Scientist: The target is a helix-turn-helix domain-containing protein from Lachnospiraceae, with this sequence: MKSFRETYESLKKGQRDATIAAKANLHKSTLSRIKNEVIPPKRDYLWSLAMALELTMDETDELFSSCGLCMASQYHLTDLEKEREDIIKECISAGKYSVVELDIRLYEAGYQPLGNKGTK

The starting minibinder has 84 residues: MLDVYDLLYNLNKKDPKLVKFAFDKAKYQKEEFSSEDPEERKEQQYNYLFEAFKIIFSRYFDLSDEELEKRSKEAAEIILKEVN

Where does it sit?

Colleague: Its second and third helices cover the target helix from Val100 to Glu108 and the loops around target His27 and Pro113. All structures and outcomes here are computed predictions rather than measurements.

Scientist: One mutant takes binder glutamate 31 to lysine and phenylalanine 33 to isoleucine. Glu31 has no stable target contact, while Phe33 rests against target His27. What happens?

Colleague: Predicted binding is about the same. Ile33 still meets His27 and Lys31 finds no partner, so the starting design remains the incumbent, our best so far.

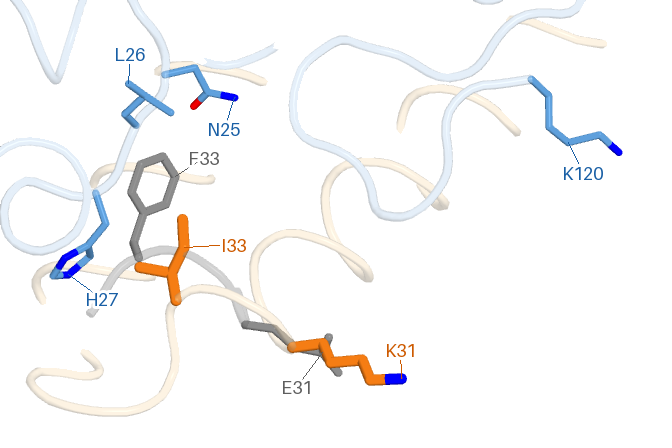
Phenylalanine 33 to isoleucine and glutamate 31 to lysine, with old side chains gray, new ones orange, and target residues including His27 blue. Only one of the repeated predictions is pictured each time, with dashes for its possible hydrogen bonds; some don't hold up in repeat predictions, and the text doesn't count them.

Scientist: And binder glutamate 36 to methionine, at a loop position with no lasting target contact?

Colleague: That is predicted to strengthen binding, and the mutant becomes the incumbent. Met36 lies against target His27, probably giving the ring a nonpolar partner, and binder Phe33 gains contact with target Asn25.

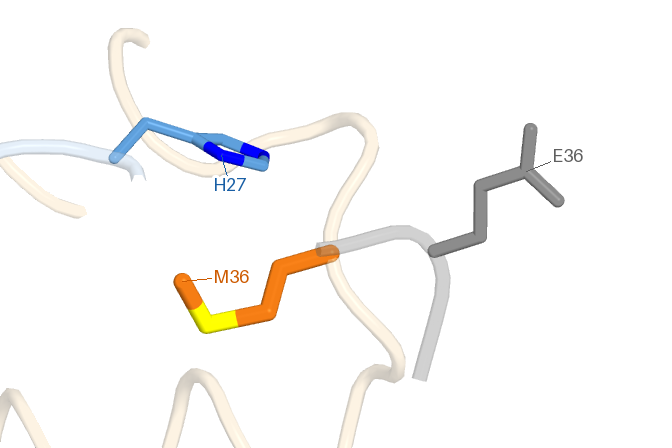
Glutamate 36 to methionine beside target His27, with the old binder overlaid on the new pose.

Scientist: In helix 2, binder Lys25 forms a salt bridge with target Asp103 and a hydrogen bond to the Leu114 backbone. What about lysine 25 to glutamine?

Colleague: The mutation is predicted to strengthen binding and is kept. Gln25 touches target Pro113 and hydrogen-bonds to Asn116. A shorter, neutral amide may suit this loop well enough to outweigh the lost salt bridge.

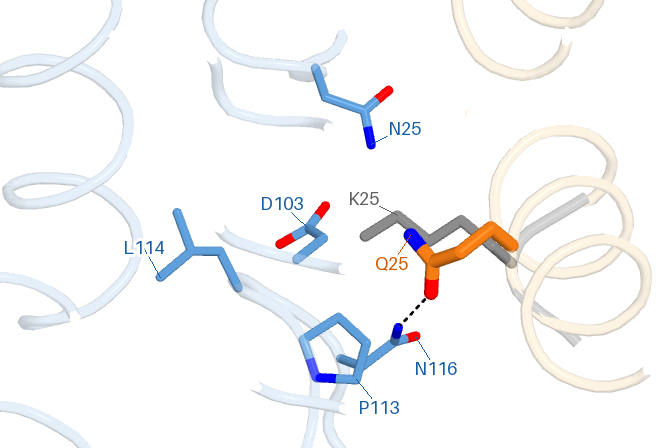
Lysine 25 to glutamine, with target Asp103, Pro113, Leu114 and Asn116.

Scientist: Binder Lys17 leans on target Tyr107 and hydrogen-bonds to the Glu108 backbone. How does lysine 17 to methionine fare?

Colleague: Predicted binding hardly moves, so lysine stays. Methionine keeps only the Tyr107 contact, suggesting the hydrogen bond matters little.

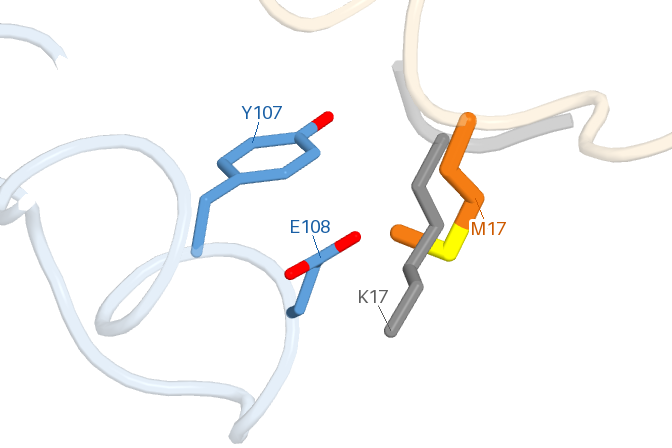
Lysine 17 to methionine, with target Tyr107 and Glu108.

Scientist: What about methionine 36 to asparagine, where the binder loop meets target His27?

Colleague: It is predicted to weaken binding. Asn36 still touches His27 and even hydrogen-bonds to it, so methionine's longer nonpolar surface may be what counts. Met36 stays.

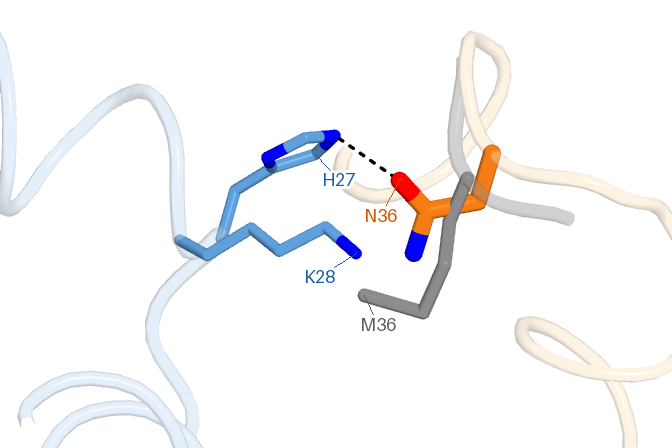
Methionine 36 to asparagine, with target His27 and Lys28.

Scientist: In helix 3, binder Ile55 sits against target Val100, Glu101 and Ile104. What does isoleucine 55 to valine do?

Colleague: Modelled binding is essentially unchanged, and the incumbent stands. Valine loses Val100 but retains the other two, which apparently suffices.

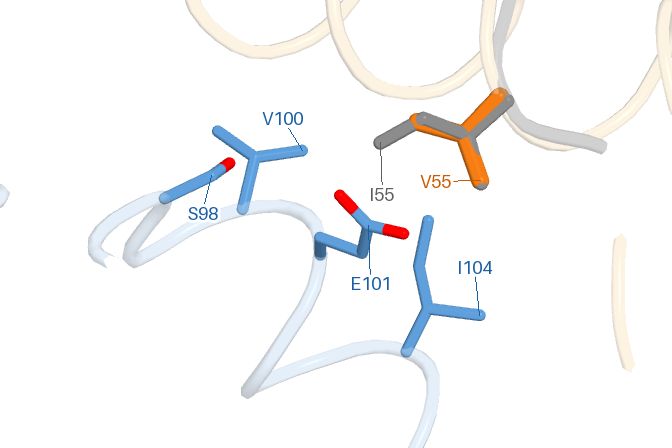
Isoleucine 55 to valine, with target Val100, Glu101 and Ile104.

Scientist: Back beside target Tyr107 and Glu108, what about binder lysine 17 to phenylalanine?

Colleague: This mutant is predicted to weaken binding and is dropped. Phe17 touches Tyr107 and hydrogen-bonds to it through its own backbone, while the Glu108 bond disappears. Methionine loses that bond harmlessly, so the rigid ring is the likelier problem.

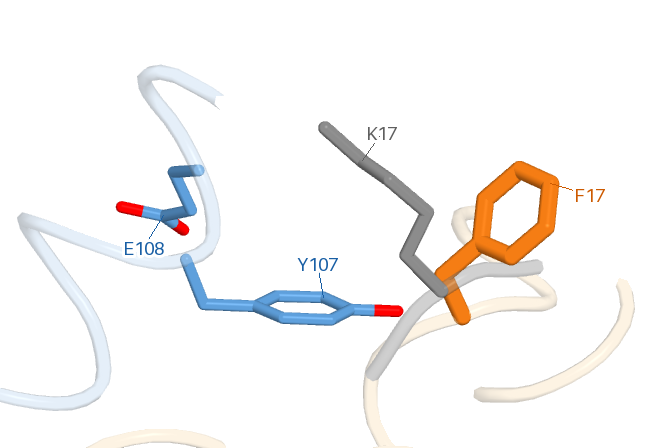
Lysine 17 to phenylalanine, with target Tyr107 and Glu108.

Scientist: Binder Glu32 grazes target His27 and Thr30. And glutamate 32 to lysine?

Colleague: No real change is predicted, so Glu32 remains. Lysine hydrogen-bonds to the target Asn25 backbone, perhaps offset by packing lost at target Pro113 and Ala22.

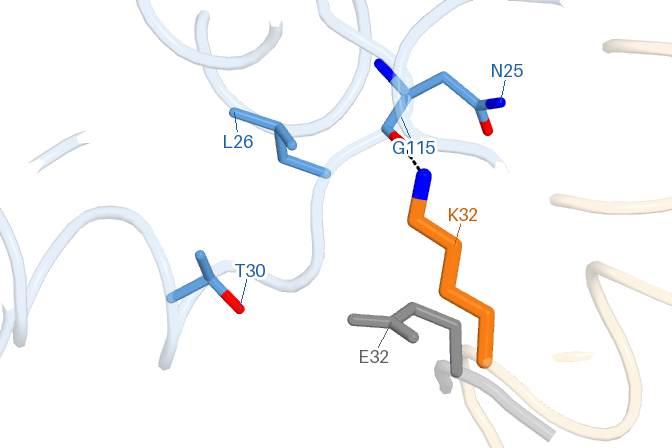
Glutamate 32 to lysine, with target Asn25, Leu26, Thr30 and Gly115.

Scientist: Binder Tyr48, in helix 3, contacts target Asn25, Val100 and Asp103, hydrogen-bonding to the aspartate. What follows from tyrosine 48 to asparagine?

Colleague: Binding is predicted to weaken greatly. Asn48 makes only a hydrogen bond to Asn25, and binder Phe21, Gln25 and Met36 lose contacts too. Asparagine seems too small to span the target's loop and helix.

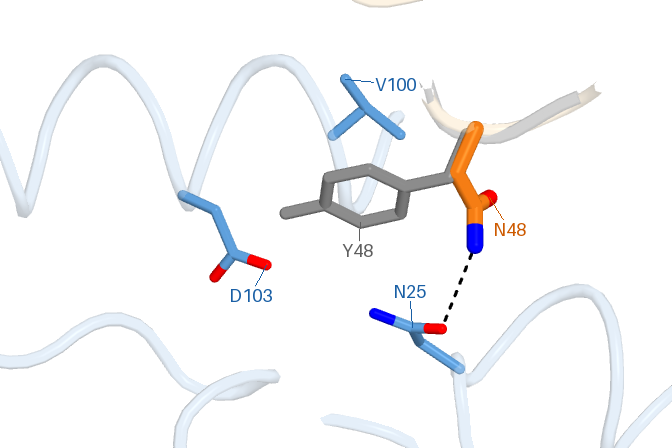
Tyrosine 48 to asparagine, with target Asn25, Val100 and Asp103.

Scientist: And that same tyrosine 48 to arginine?

Colleague: This is also predicted to weaken binding, though less severely. Arginine reaches target Asn25 and Val100 and forms a salt bridge with Asp103, yet length and charge apparently cannot replace the ring. Tyr48 stays.

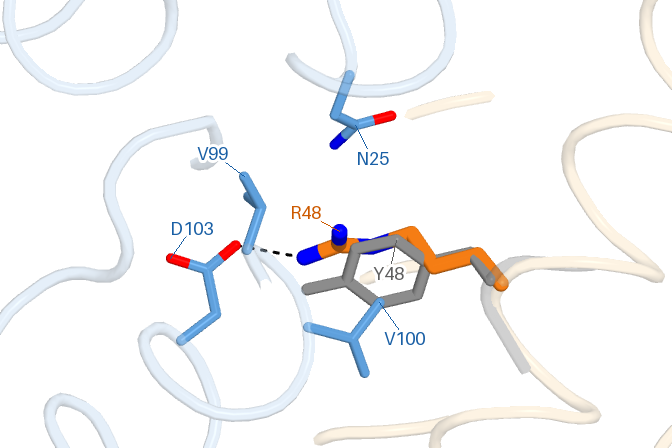
Tyrosine 48 to arginine, with target Asn25, Val100 and Asp103.

Scientist: Binder Gln29 hydrogen-bonds to target Asn25, and binder Arg59 pairs with target Glu108. What about glutamine 29 to arginine with arginine 59 to serine?

Colleague: Together they are predicted to weaken binding sharply, and neither is kept. Arg29 preserves the Asn25 bond, but Ser59 has no stable contact. The lost salt bridge is a plausible cause, although binder Lys17 now pairs with Glu108 and neither mutation appears alone.

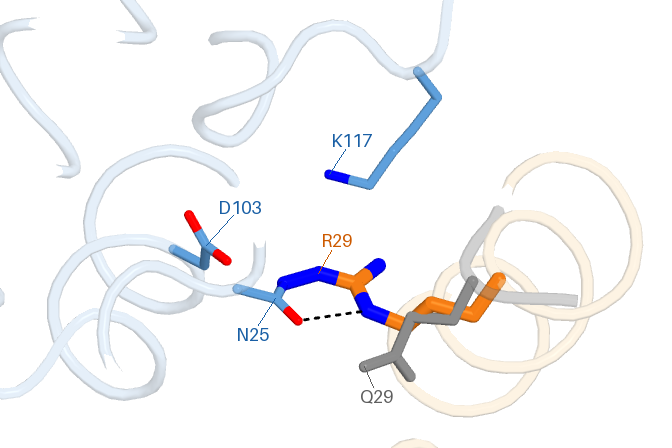
Glutamine 29 to arginine, with target Asn25, Asp103 and Lys117.

Scientist: Binder Asp24, in helix 2, just brushes target Tyr107. How about aspartate 24 to arginine?

Colleague: Predicted binding stays level, and Asp24 remains. Arginine lies against target Tyr107 and Pro113 and hydrogen-bonds to Gln112 and Asn116, so the contacts don't explain the lack of gain.

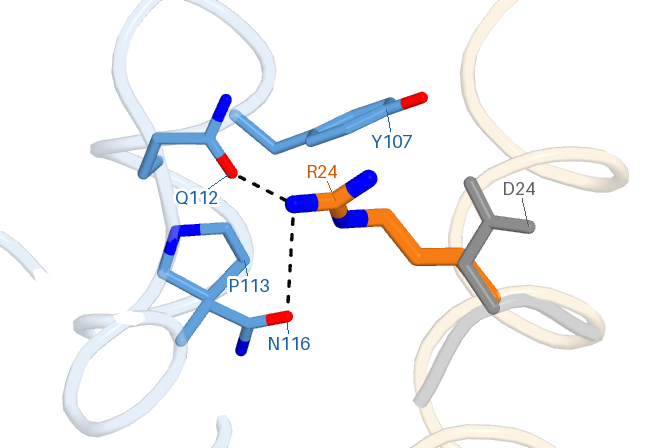
Aspartate 24 to arginine, with target Tyr107, Gln112, Pro113 and Asn116.

Scientist: Binder Phe21 sits among target Asp103, Ile104, Tyr107 and Pro113. What does phenylalanine 21 to tryptophan do?

Colleague: It is predicted to weaken binding. Trp21 misses Pro113, and binder Lys17 and Leu18 lose touch with target Glu108. The larger ring probably shifts how this end of helix 2 sits.

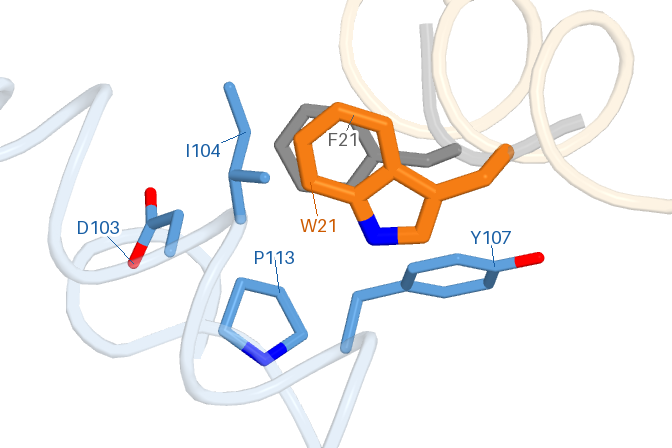
Phenylalanine 21 to tryptophan, with target Asp103, Ile104, Tyr107 and Pro113.

Scientist: Binder Glu51 hydrogen-bonds to target Ser98 and touches Val100. And glutamate 51 to methionine?

Colleague: Expected binding is much the same, leaving the incumbent in place. Methionine keeps only the Val100 contact, so the Ser98 bond looks dispensable.

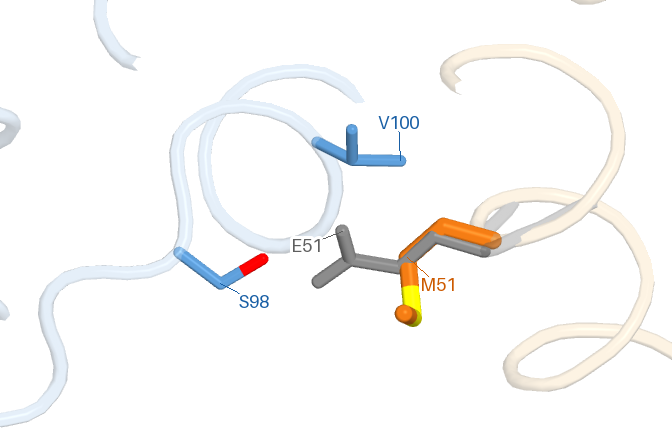
Glutamate 51 to methionine, with target Ser98 and Val100.

Scientist: What about binder phenylalanine 21 to isoleucine, between the target helix and Pro113?

Colleague: That is predicted to weaken binding greatly. Ile21 retains target Tyr107 and Pro113 but loses Asp103 and Ile104, probably leaving the space underfilled. Phe21 stays.

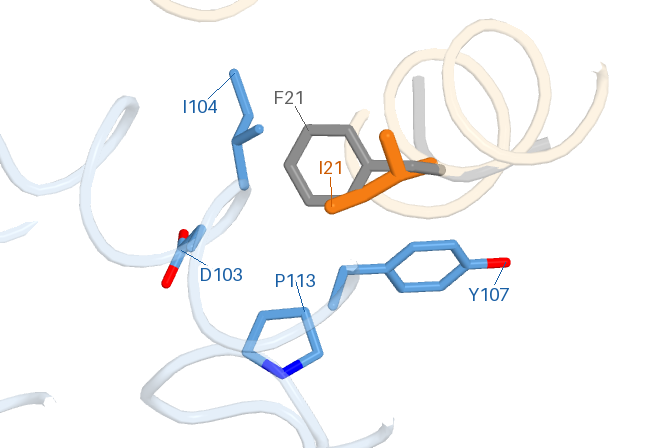
Phenylalanine 21 to isoleucine, with target Asp103, Ile104, Tyr107 and Pro113.

Scientist: Binder Gln29 hydrogen-bonds to target Asn25, and binder Gln44 touches target Ala22. What about glutamine 29 to methionine with glutamine 44 to arginine?

Colleague: The pair is predicted to strengthen binding, giving a new incumbent. Met29 only skims Asn25, while Arg44 keeps Ala22 and hydrogen-bonds to the backbone of target Ala21 and Leu26. Arginine's reach toward those carbonyls may explain the gain, but the two mutations' contributions cannot be separated.

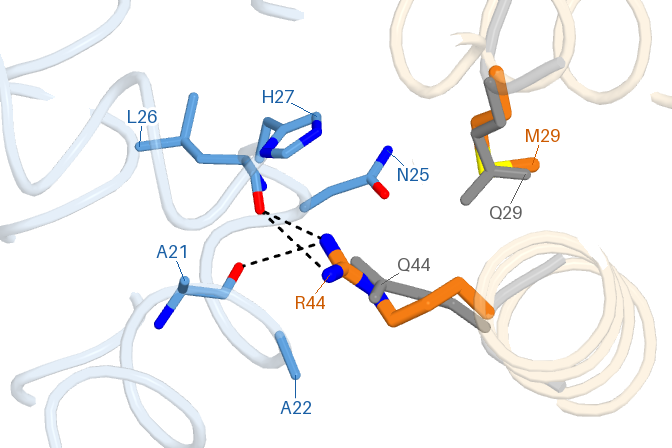
Glutamine 44 to arginine and glutamine 29 to methionine, with target Ala21, Ala22, Asn25 and Leu26.

Scientist: Which design is best overall?

Colleague: That one, combining lysine 25 to glutamine, glutamine 29 to methionine, glutamate 36 to methionine and glutamine 44 to arginine. Together they are predicted to strengthen binding greatly over the start, with a confidently modelled interface. Its sequence is: MLDVYDLLYNLNKKDPKLVKFAFDQAKYMKEEFSSMDPEERKERQYNYLFEAFKIIFSRYFDLSDEELEKRSKEAAEIILKEVN

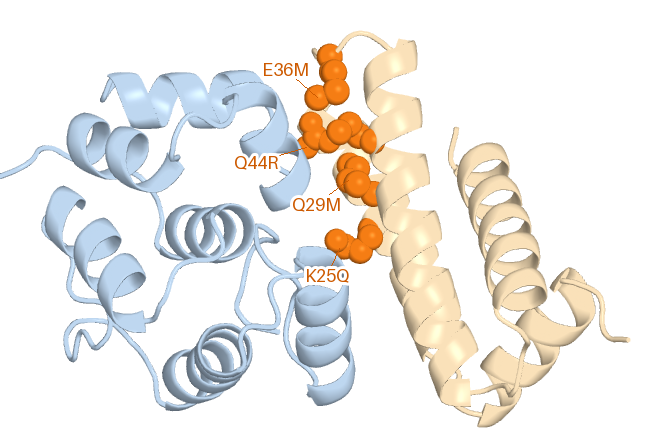
The final complex, with the target pale blue, the binder pale orange and the changed side chains as orange spheres.

Scientist: So what does this target want from a binder?

Colleague: The predictions favor two aromatic anchors on the binder: Phe21 between the target helix and Pro113, and Tyr48 spanning target Asn25, Val100 and Asp103. Around them, they favor a neutral amide at binder position 25 for target Asn116, and methionine at 36 for target His27. Binder Arg44 with Met29 is favored as a pair, and keeping binder Arg59 opposite target Glu108 seems prudent.

They disfavor a bulkier or smaller side chain at binder position 21, losing the ring at 48, adding one at 17, and a short polar residue at 36. Binder positions 24, 31, 32, 33, 51 and 55 tolerate the substitutions tried, and a new hydrogen bond or salt bridge does not by itself ensure stronger predicted binding.